Mutating an antibody Fv against an Actinomycetes polyketide cyclase

The target is the Polyketide cyclase / dehydrase and lipid transport protein from Actinomycetes, or possibly one domain of it.

Target sequence: MSTISESVNVTVPIRAAYDQWTRFETFPQFMKDVEEIRRLADGTLRWTVRIAGVTREFTARITELLPDGRVAWTSLDGPTHAGVVTFRRLDETTTRVTVQLEIDPAGFAGRTGDGPGPLGRRVKGDLQRFKRFIESRYAAGRG

Starting Fv, with each chain numbered sequentially: VH: EVQLVESGGGLVQPGGSLRLSCAASGYTFSYLDINWVRQAPGKGLEWMGWIFAYNSKAIYADSVKGRFTFSLDTSKSTAYLQMNSLRAEDTAVYYCARDGLYYYLDYWGQGTLVTVSS VL: DIQMTQSPSSLSASVGDRVTITCKASQNIYSFLAWYQQKPGKAPKALIYSASRLQSGVPYRFSGSGSGTDFTLTISSLQPEDFATYYCQQYFITPYTFGQGTKVEIK

Computed backbone of the complex, before any changes:
């Protein structure tokens, strides 16, 4: 199991940041490797992920939705992984978002010959995309 | 000020088609998503689906999947609802509503009436 | 699909009365619940989001509470402009679903 932890500061209120991370269907807008997430009738999430041209699907369960505090999920099948997003109010218009991923590297077929470094850079890139996305969305929604 | 204005409603025969428009103003259209909600006369509200502004992909309620298509023209800040194979039970006021910053429907249009009559 | 059940379906009240409307979800929706007000011939208006947060411009006599499956909309002192139909709506899992509505009428 590898642990990846990355943070970003976003200029939006904590509720705006939190609510965005509860909308799993929108993750493809800022997570490069996520192609689609669908909510199933039993409340679980069906993920479709594409990495290096290889498409993988798996089901995950939401394990925690603590308002303005935490969003968490864990895999039910396929490659073992879990994700936790935490939120810290820096001031009324600035929030620190921290993403922690627990990933079994073997589940991604040893294609990560460079170890966990490339995954950490991917998550950092996703958080920069998230920053641009949420700040633009917040400006539009204040409109 | 944020405004959504539906148009294109009217009387149509069963099996017919109709296209509704939802013109948006007062915000940057491409950052917030559009939902369609309908209300049959004397009845409650029914969510019909949601279209993502960033890529024009849509999620449909089962009641309309296959018959109705959502689309966007971001250059005109307008959402469209194409309705095909209309049935009497599709008679309703059709609303467009914006997915706000916190993902509830924060602004609604005034609605447009569609009557499907045999 | 998540079923939303409102109680009561209708009520009669006088100006100044405290009005309470309940909404029950068929499964945990956390705090992803909104309340809307609809007057005859008009579009719905958002009142409450995230179960308890007031939409901008909504009078403070409106309040919401609850989480999980049980939610309440309260009007602390009913005003003439508050006679309307009120809907709860979950926005946790698609398809998003509304309660059947609660009509508040003049006694």

All structures and binding outcomes here are computed predictions, not experimental measurements.

1. What does heavy Y31H, in CDR-H1, do to the starting design? Prediction: the mutant is expected to bind better. Like tyrosine, histidine lies against target S136 and A140 and makes a backbone hydrogen bond with R137. The smaller ring no longer rests on target R137, while heavy L32 now reaches A140. These small shifts do not clearly explain the gain. The mutant becomes the current lead.

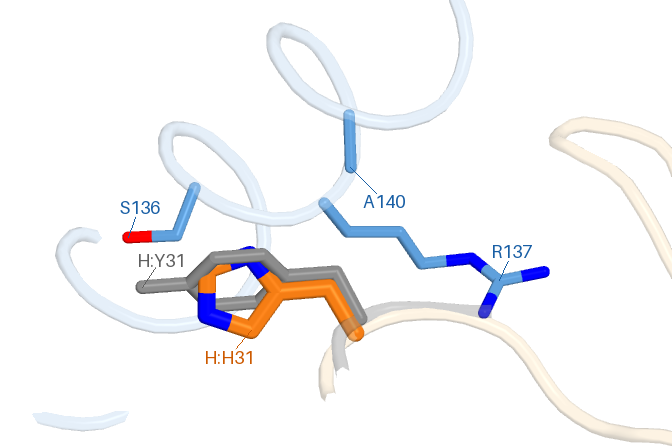
Heavy Y31H, with the old side chain in gray, the new one in orange, and target S136, R137 and A140 in blue. Only one of the repeated predictions is pictured each time, with dashes for its possible hydrogen bonds; the discussion ignores those that don't recur across predictions.

2. What happens with heavy Y102H/light Y91D, in CDR-H3 and CDR-L3? Prediction: computed affinity rises. Heavy H102 stays against target R15 and A16, and hydrogen-bonds to D19 where tyrosine only packed. Light D91 keeps the backbone hydrogen bond with target R23 and replaces ring packing with a salt bridge. Elsewhere, heavy R98 gains a hydrogen bond to the backbone of target G141. Giving charged target residues polar partners plausibly helps, though this mutant cannot divide the credit. Both mutations carry forward.

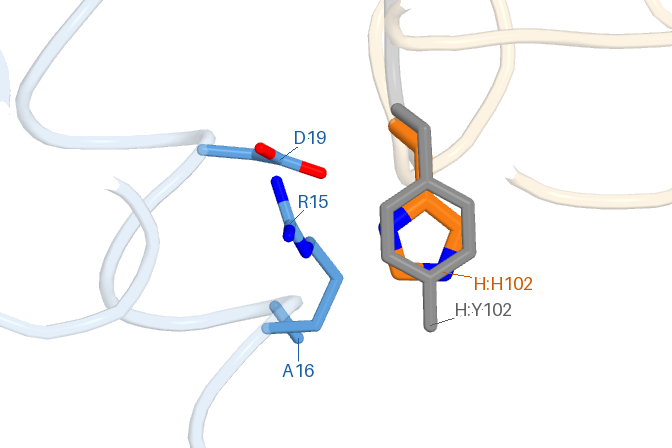
Heavy Y102H beside target R15, A16 and D19.

3. How does heavy H31D/H102Y compare with the current lead? Prediction: it is expected to bind worse. Heavy D31 still contacts target S136 and A140 but loses the backbone hydrogen bond with R137. The restored heavy Y102 covers target R15, A16 and D19 without hydrogen-bonding to D19. Either lost bond could account for the decline, and neither mutation is kept.

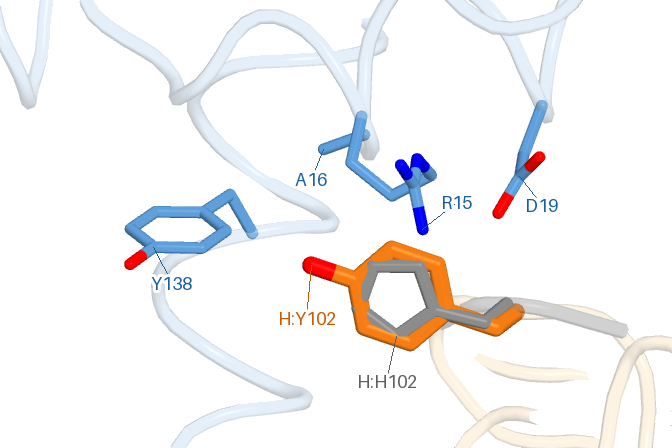
Heavy H102Y with target R15, A16, D19 and Y138.

4. Does heavy T28V, in CDR-H1, make a difference? Prediction: modelled affinity stays about the same. Valine replaces threonine's hydroxyl with a methyl group and sits against target A140 as before, suggesting that this contact does not need the hydroxyl. The current lead keeps threonine.

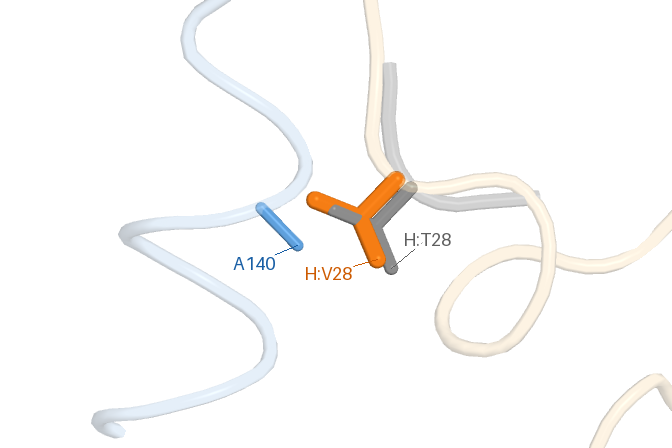
Heavy T28V next to target A140.

5. What about light D91V? Prediction: the mutation is expected to hurt. Valine preserves the backbone hydrogen bond with target R23 but cannot form the salt bridge, and light F32 also loses contact with that arginine. New contacts, including a hydrogen bond from light Y96 to target R23, do not compensate. Because this mutation comes alone, it supports the inference that the negative charge matters. Light D91 stays.

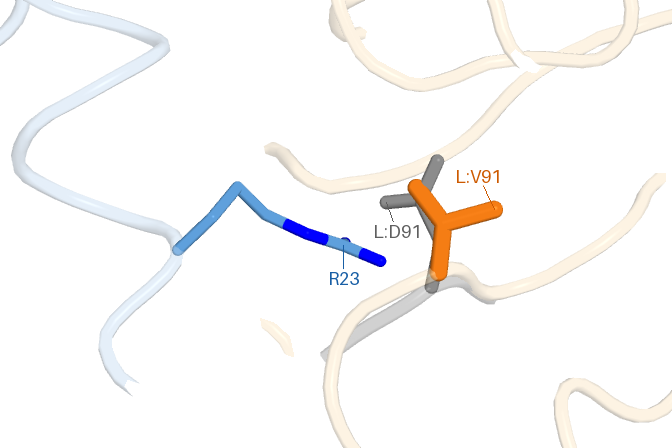
Light D91V beside target R23.

6. How does heavy L32I, in CDR-H1, fare? Prediction: computed binding is essentially unchanged. Both isomers touch target R137 and G141, so the site seems to accept either branching pattern. Backbone hydrogen bonds appear from heavy T28 to target A140 and from heavy D99 to target R137, with no evident benefit. The current lead stands.

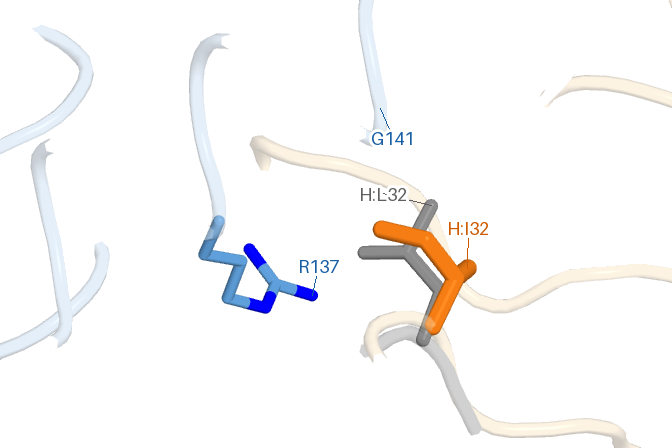
Heavy L32I with target R137 and G141.

7. What follows from light R53D/D91Y, in CDR-L2 and CDR-L3? Prediction: computed affinity falls. Light R53 forms a salt bridge with target D68 but sits near the positive R15. Aspartate removes that repulsion and pairs with R15 instead, giving up D68. Meanwhile, light Y91 loses the salt bridge to target R23, as valine did. That loss could explain the result, leaving the effect of light R53D alone unknown. Both mutations are dropped.

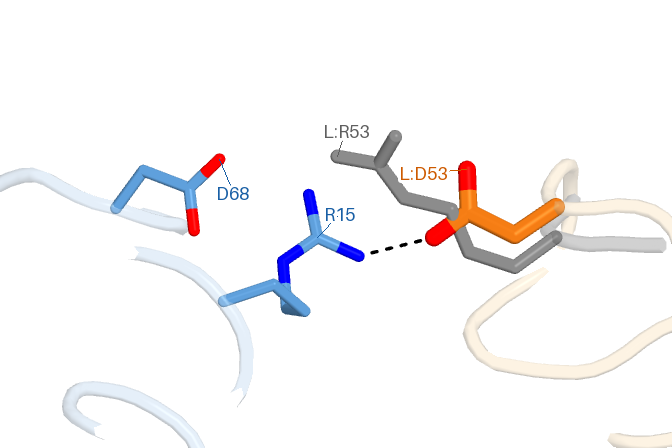
Light R53D with target R15 and D68.

8. What does heavy F52E/G100R, in CDR-H2 and CDR-H3, do? Prediction: the mutant is expected to bind far worse. Heavy F52 rests on target E25, whereas glutamate only grazes Q29. Heavy G100 makes a backbone hydrogen bond with target R137, whereas arginine loses it and merely brushes Y138 and G141. Each mutation puts a charge where the old residue met a target residue of that same charge, so repulsion is a plausible cause, as is added bulk in place of glycine. Neither is kept.

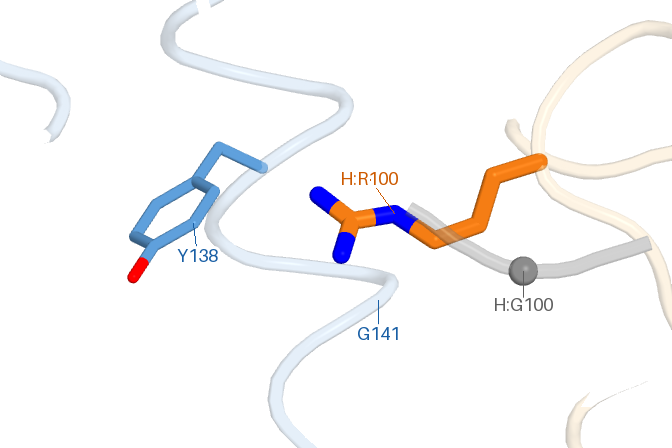
Heavy G100R near target Y138 and G141.

9. What is the effect of heavy R98H, at the base of CDR-H3? Prediction: modelled affinity falls sharply. Arginine hydrogen-bonds to the backbone of target G141, near the end of a helix, while histidine makes no lasting contact with the target. CDR-H1 contacts also change: heavy T28 and H31 leave target A140 and heavy L32 leaves R137, although heavy Y27 picks up A140 and G141. Arginine's reach, and perhaps its charge, probably helps seat this helix. Heavy R98 remains.

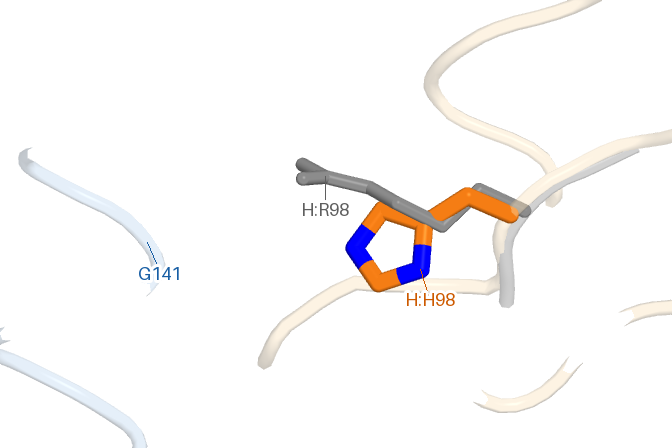
Heavy R98H with target G141.

10. How does heavy F52Y/L101I, in CDR-H2 and CDR-H3, compare? Prediction: the pair is expected to help. Heavy Y52 only skims target E25 and Q29, where phenylalanine lay against E25. Heavy I101 retains leucine's contacts with target Y138 and G141 but not R137, and light F92 gains target G43. The contacts offer no clear reason for the improvement, and neither mutation can be credited alone. Both enter the current lead.

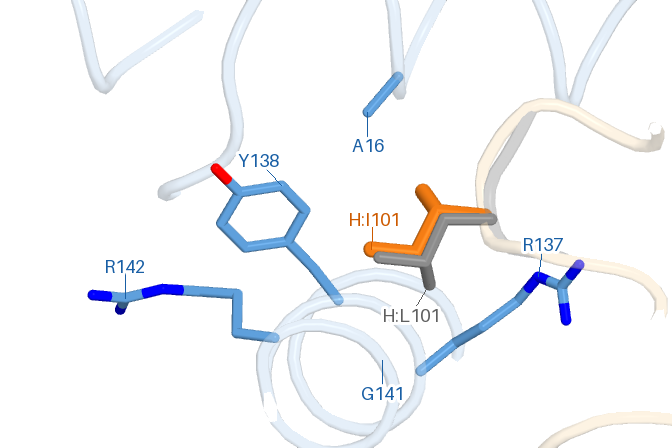
Heavy L101I among target A16, R137, Y138, G141 and R142.

11. What happens with heavy H31I/L32D, neighbors in CDR-H1? Prediction: computed affinity drops steeply. In the current lead, heavy H31 lies along target S136, R137 and A140, and heavy L32 leans on R137. The mutant cannot be placed reliably on the target, so its contacts are unknown. Aspartate may seem a natural partner for arginine, but replacing leucine could bury a charge where nonpolar packing is needed. Losing the histidine may also contribute. Both mutations are discarded.

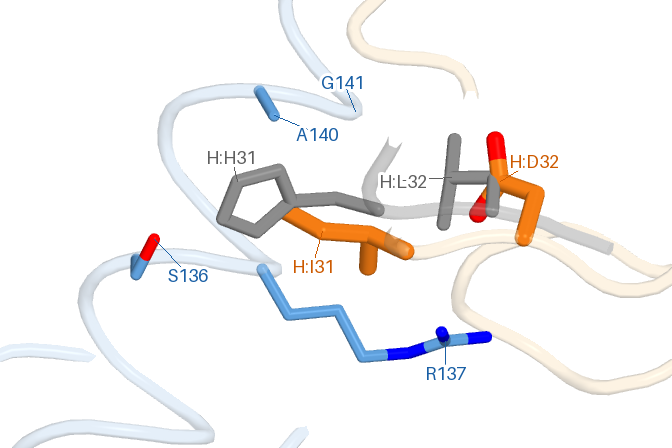
Heavy H31I/L32D with target S136, R137, A140 and G141.

12. What does heavy H31Y, a return to the starting residue, do now? Prediction: modelled affinity holds roughly level. Tyrosine covers target S136, R137 and A140 as histidine does, though without the backbone hydrogen bond to R137. Histidine's earlier advantage therefore seems to depend on the surrounding sequence, which has since changed. The current lead retains heavy H31.

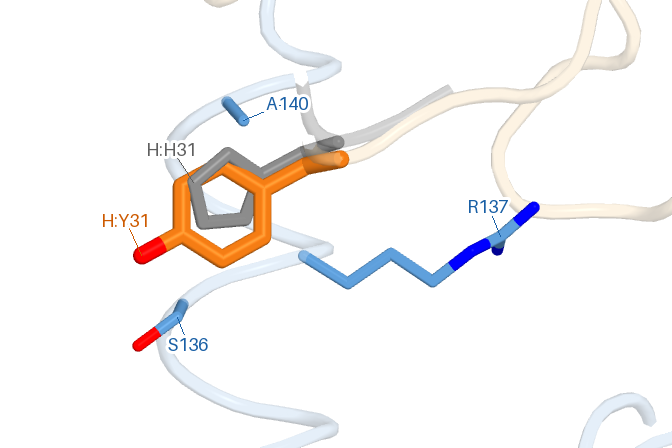
Heavy H31Y beside target S136, R137 and A140.

13. How does heavy L32E/Y52W fare? Prediction: it is expected to bind much worse. The mutations replace the leucine that meets target R137 and enlarge the ring near target E25 and Q29. No dependable binding arrangement emerges to show new contacts. An acid at heavy 32 again accompanies a large loss, which hints that the position needs a nonpolar residue, but tryptophan's bulk could also be responsible. The current lead is unchanged.

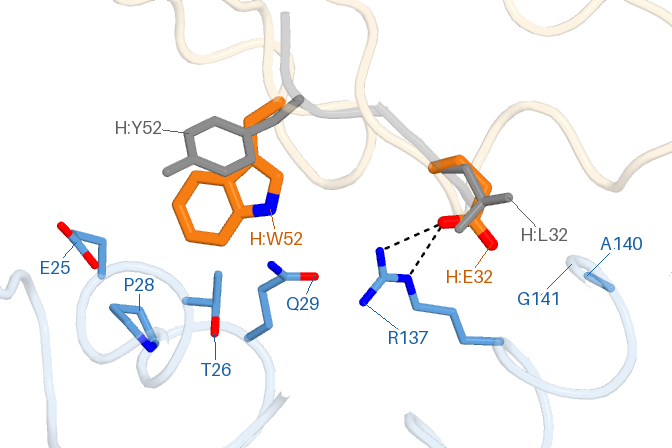
Heavy L32E/Y52W with target residues including E25, Q29 and R137.

14. What comes of heavy Y52G/light F32Y, in CDR-H2 and CDR-L1? Prediction: the pair is expected to hurt badly. Light Y32 keeps phenylalanine's contacts with target T22, R23 and L65 and adds a hydrogen bond to T22. Heavy G52 has no stable target contact, and heavy H31 loses its backbone hydrogen bond with target R137 as heavy I101 gains one. The ring at heavy 52 may support the neighboring loops despite its slight contact, although the new light-chain hydroxyl could carry its own cost. Neither mutation carries forward.

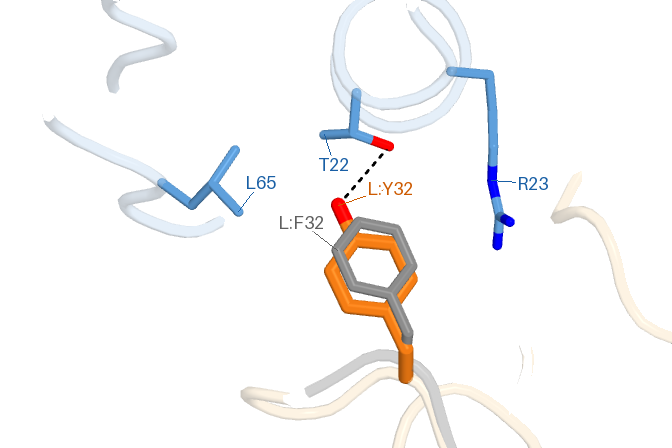
Light F32Y with target T22, R23 and L65.

15. What about heavy Y54N/light S50L, in CDR-H2 and CDR-L2? Prediction: computed affinity falls a long way. Heavy N54 hydrogen-bonds to target Q29 instead of laying a ring against it. Light S50 only brushes target D19, and leucine makes similarly faint contact with Y18 and D19. The backbone hydrogen bond with target R137 again passes from heavy H31 to I101. Lost aromatic packing or a larger nonpolar group beside an acid could explain the fall. Both mutations are left out.

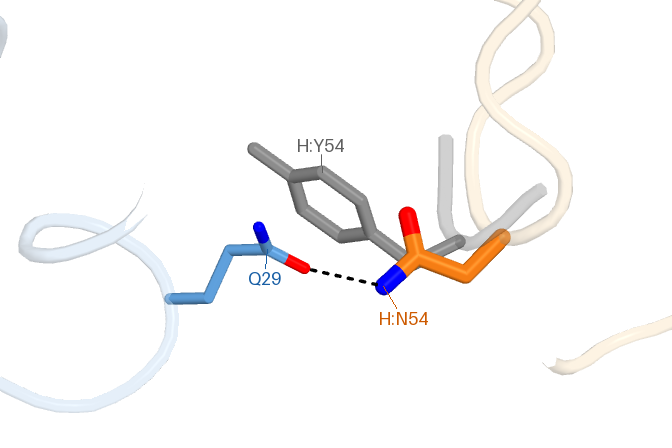
Heavy Y54N beside target Q29.

The best design overall is mutant 10, which carries heavy Y31H/F52Y/L101I/Y102H and light Y91D. It is predicted to bind far better than the starting design, and its interface is modelled with confidence.

Final sequence: VH: EVQLVESGGGLVQPGGSLRLSCAASGYTFSHLDINWVRQAPGKGLEWMGWIYAYNSKAIYADSVKGRFTFSLDTSKSTAYLQMNSLRAEDTAVYYCARDGIHYYLDYWGQGTLVTVSS VL: DIQMTQSPSSLSASVGDRVTITCKASQNIYSFLAWYQQKPGKAPKALIYSASRLQSGVPYRFSGSGSGTDFTLTISSLQPEDFATYYCQQDFITPYTFGQGTKVEIK

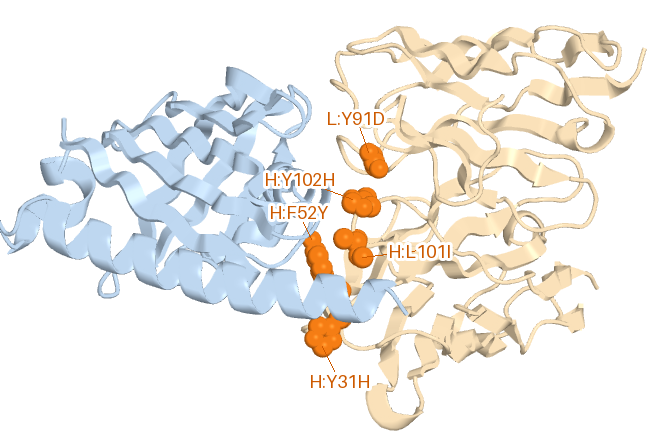
The whole final complex, with the target in pale blue, the binder in pale orange, and side chains that differ from the start as orange spheres.

The predictions favor a binder that engages target R23 and the helix around target R137. The clearest preferences, each supported by a single mutation, are aspartate at light 91 to pair with target R23 and arginine at heavy 98 to reach the backbone of target G141. Heavy Y103, never varied, spans both regions, touching target R23 and hydrogen-bonding to Q20 and R137.

Around these, the predictions favor leucine or isoleucine at heavy 32, histidine or tyrosine at heavy 31, and threonine or valine at heavy 28. Evidence from paired mutations is less certain. It points to glycine at heavy 100 beside target R137, isoleucine at heavy 101 against target Y138, and histidine at heavy 102 to bond with target D19. It also supports keeping tyrosines at heavy 52 and 54, near target E25 and Q29.

The predictions argue against removing the acid at light 91 or shortening heavy R98 to histidine. More tentatively, they disfavor acids at heavy 32 or 52, a bulky positive residue at heavy 100, and loss of the CDR-H2 rings. A new hydrogen bond or salt bridge is not enough to justify a mutation, since several mutants gain one and are still predicted to bind worse.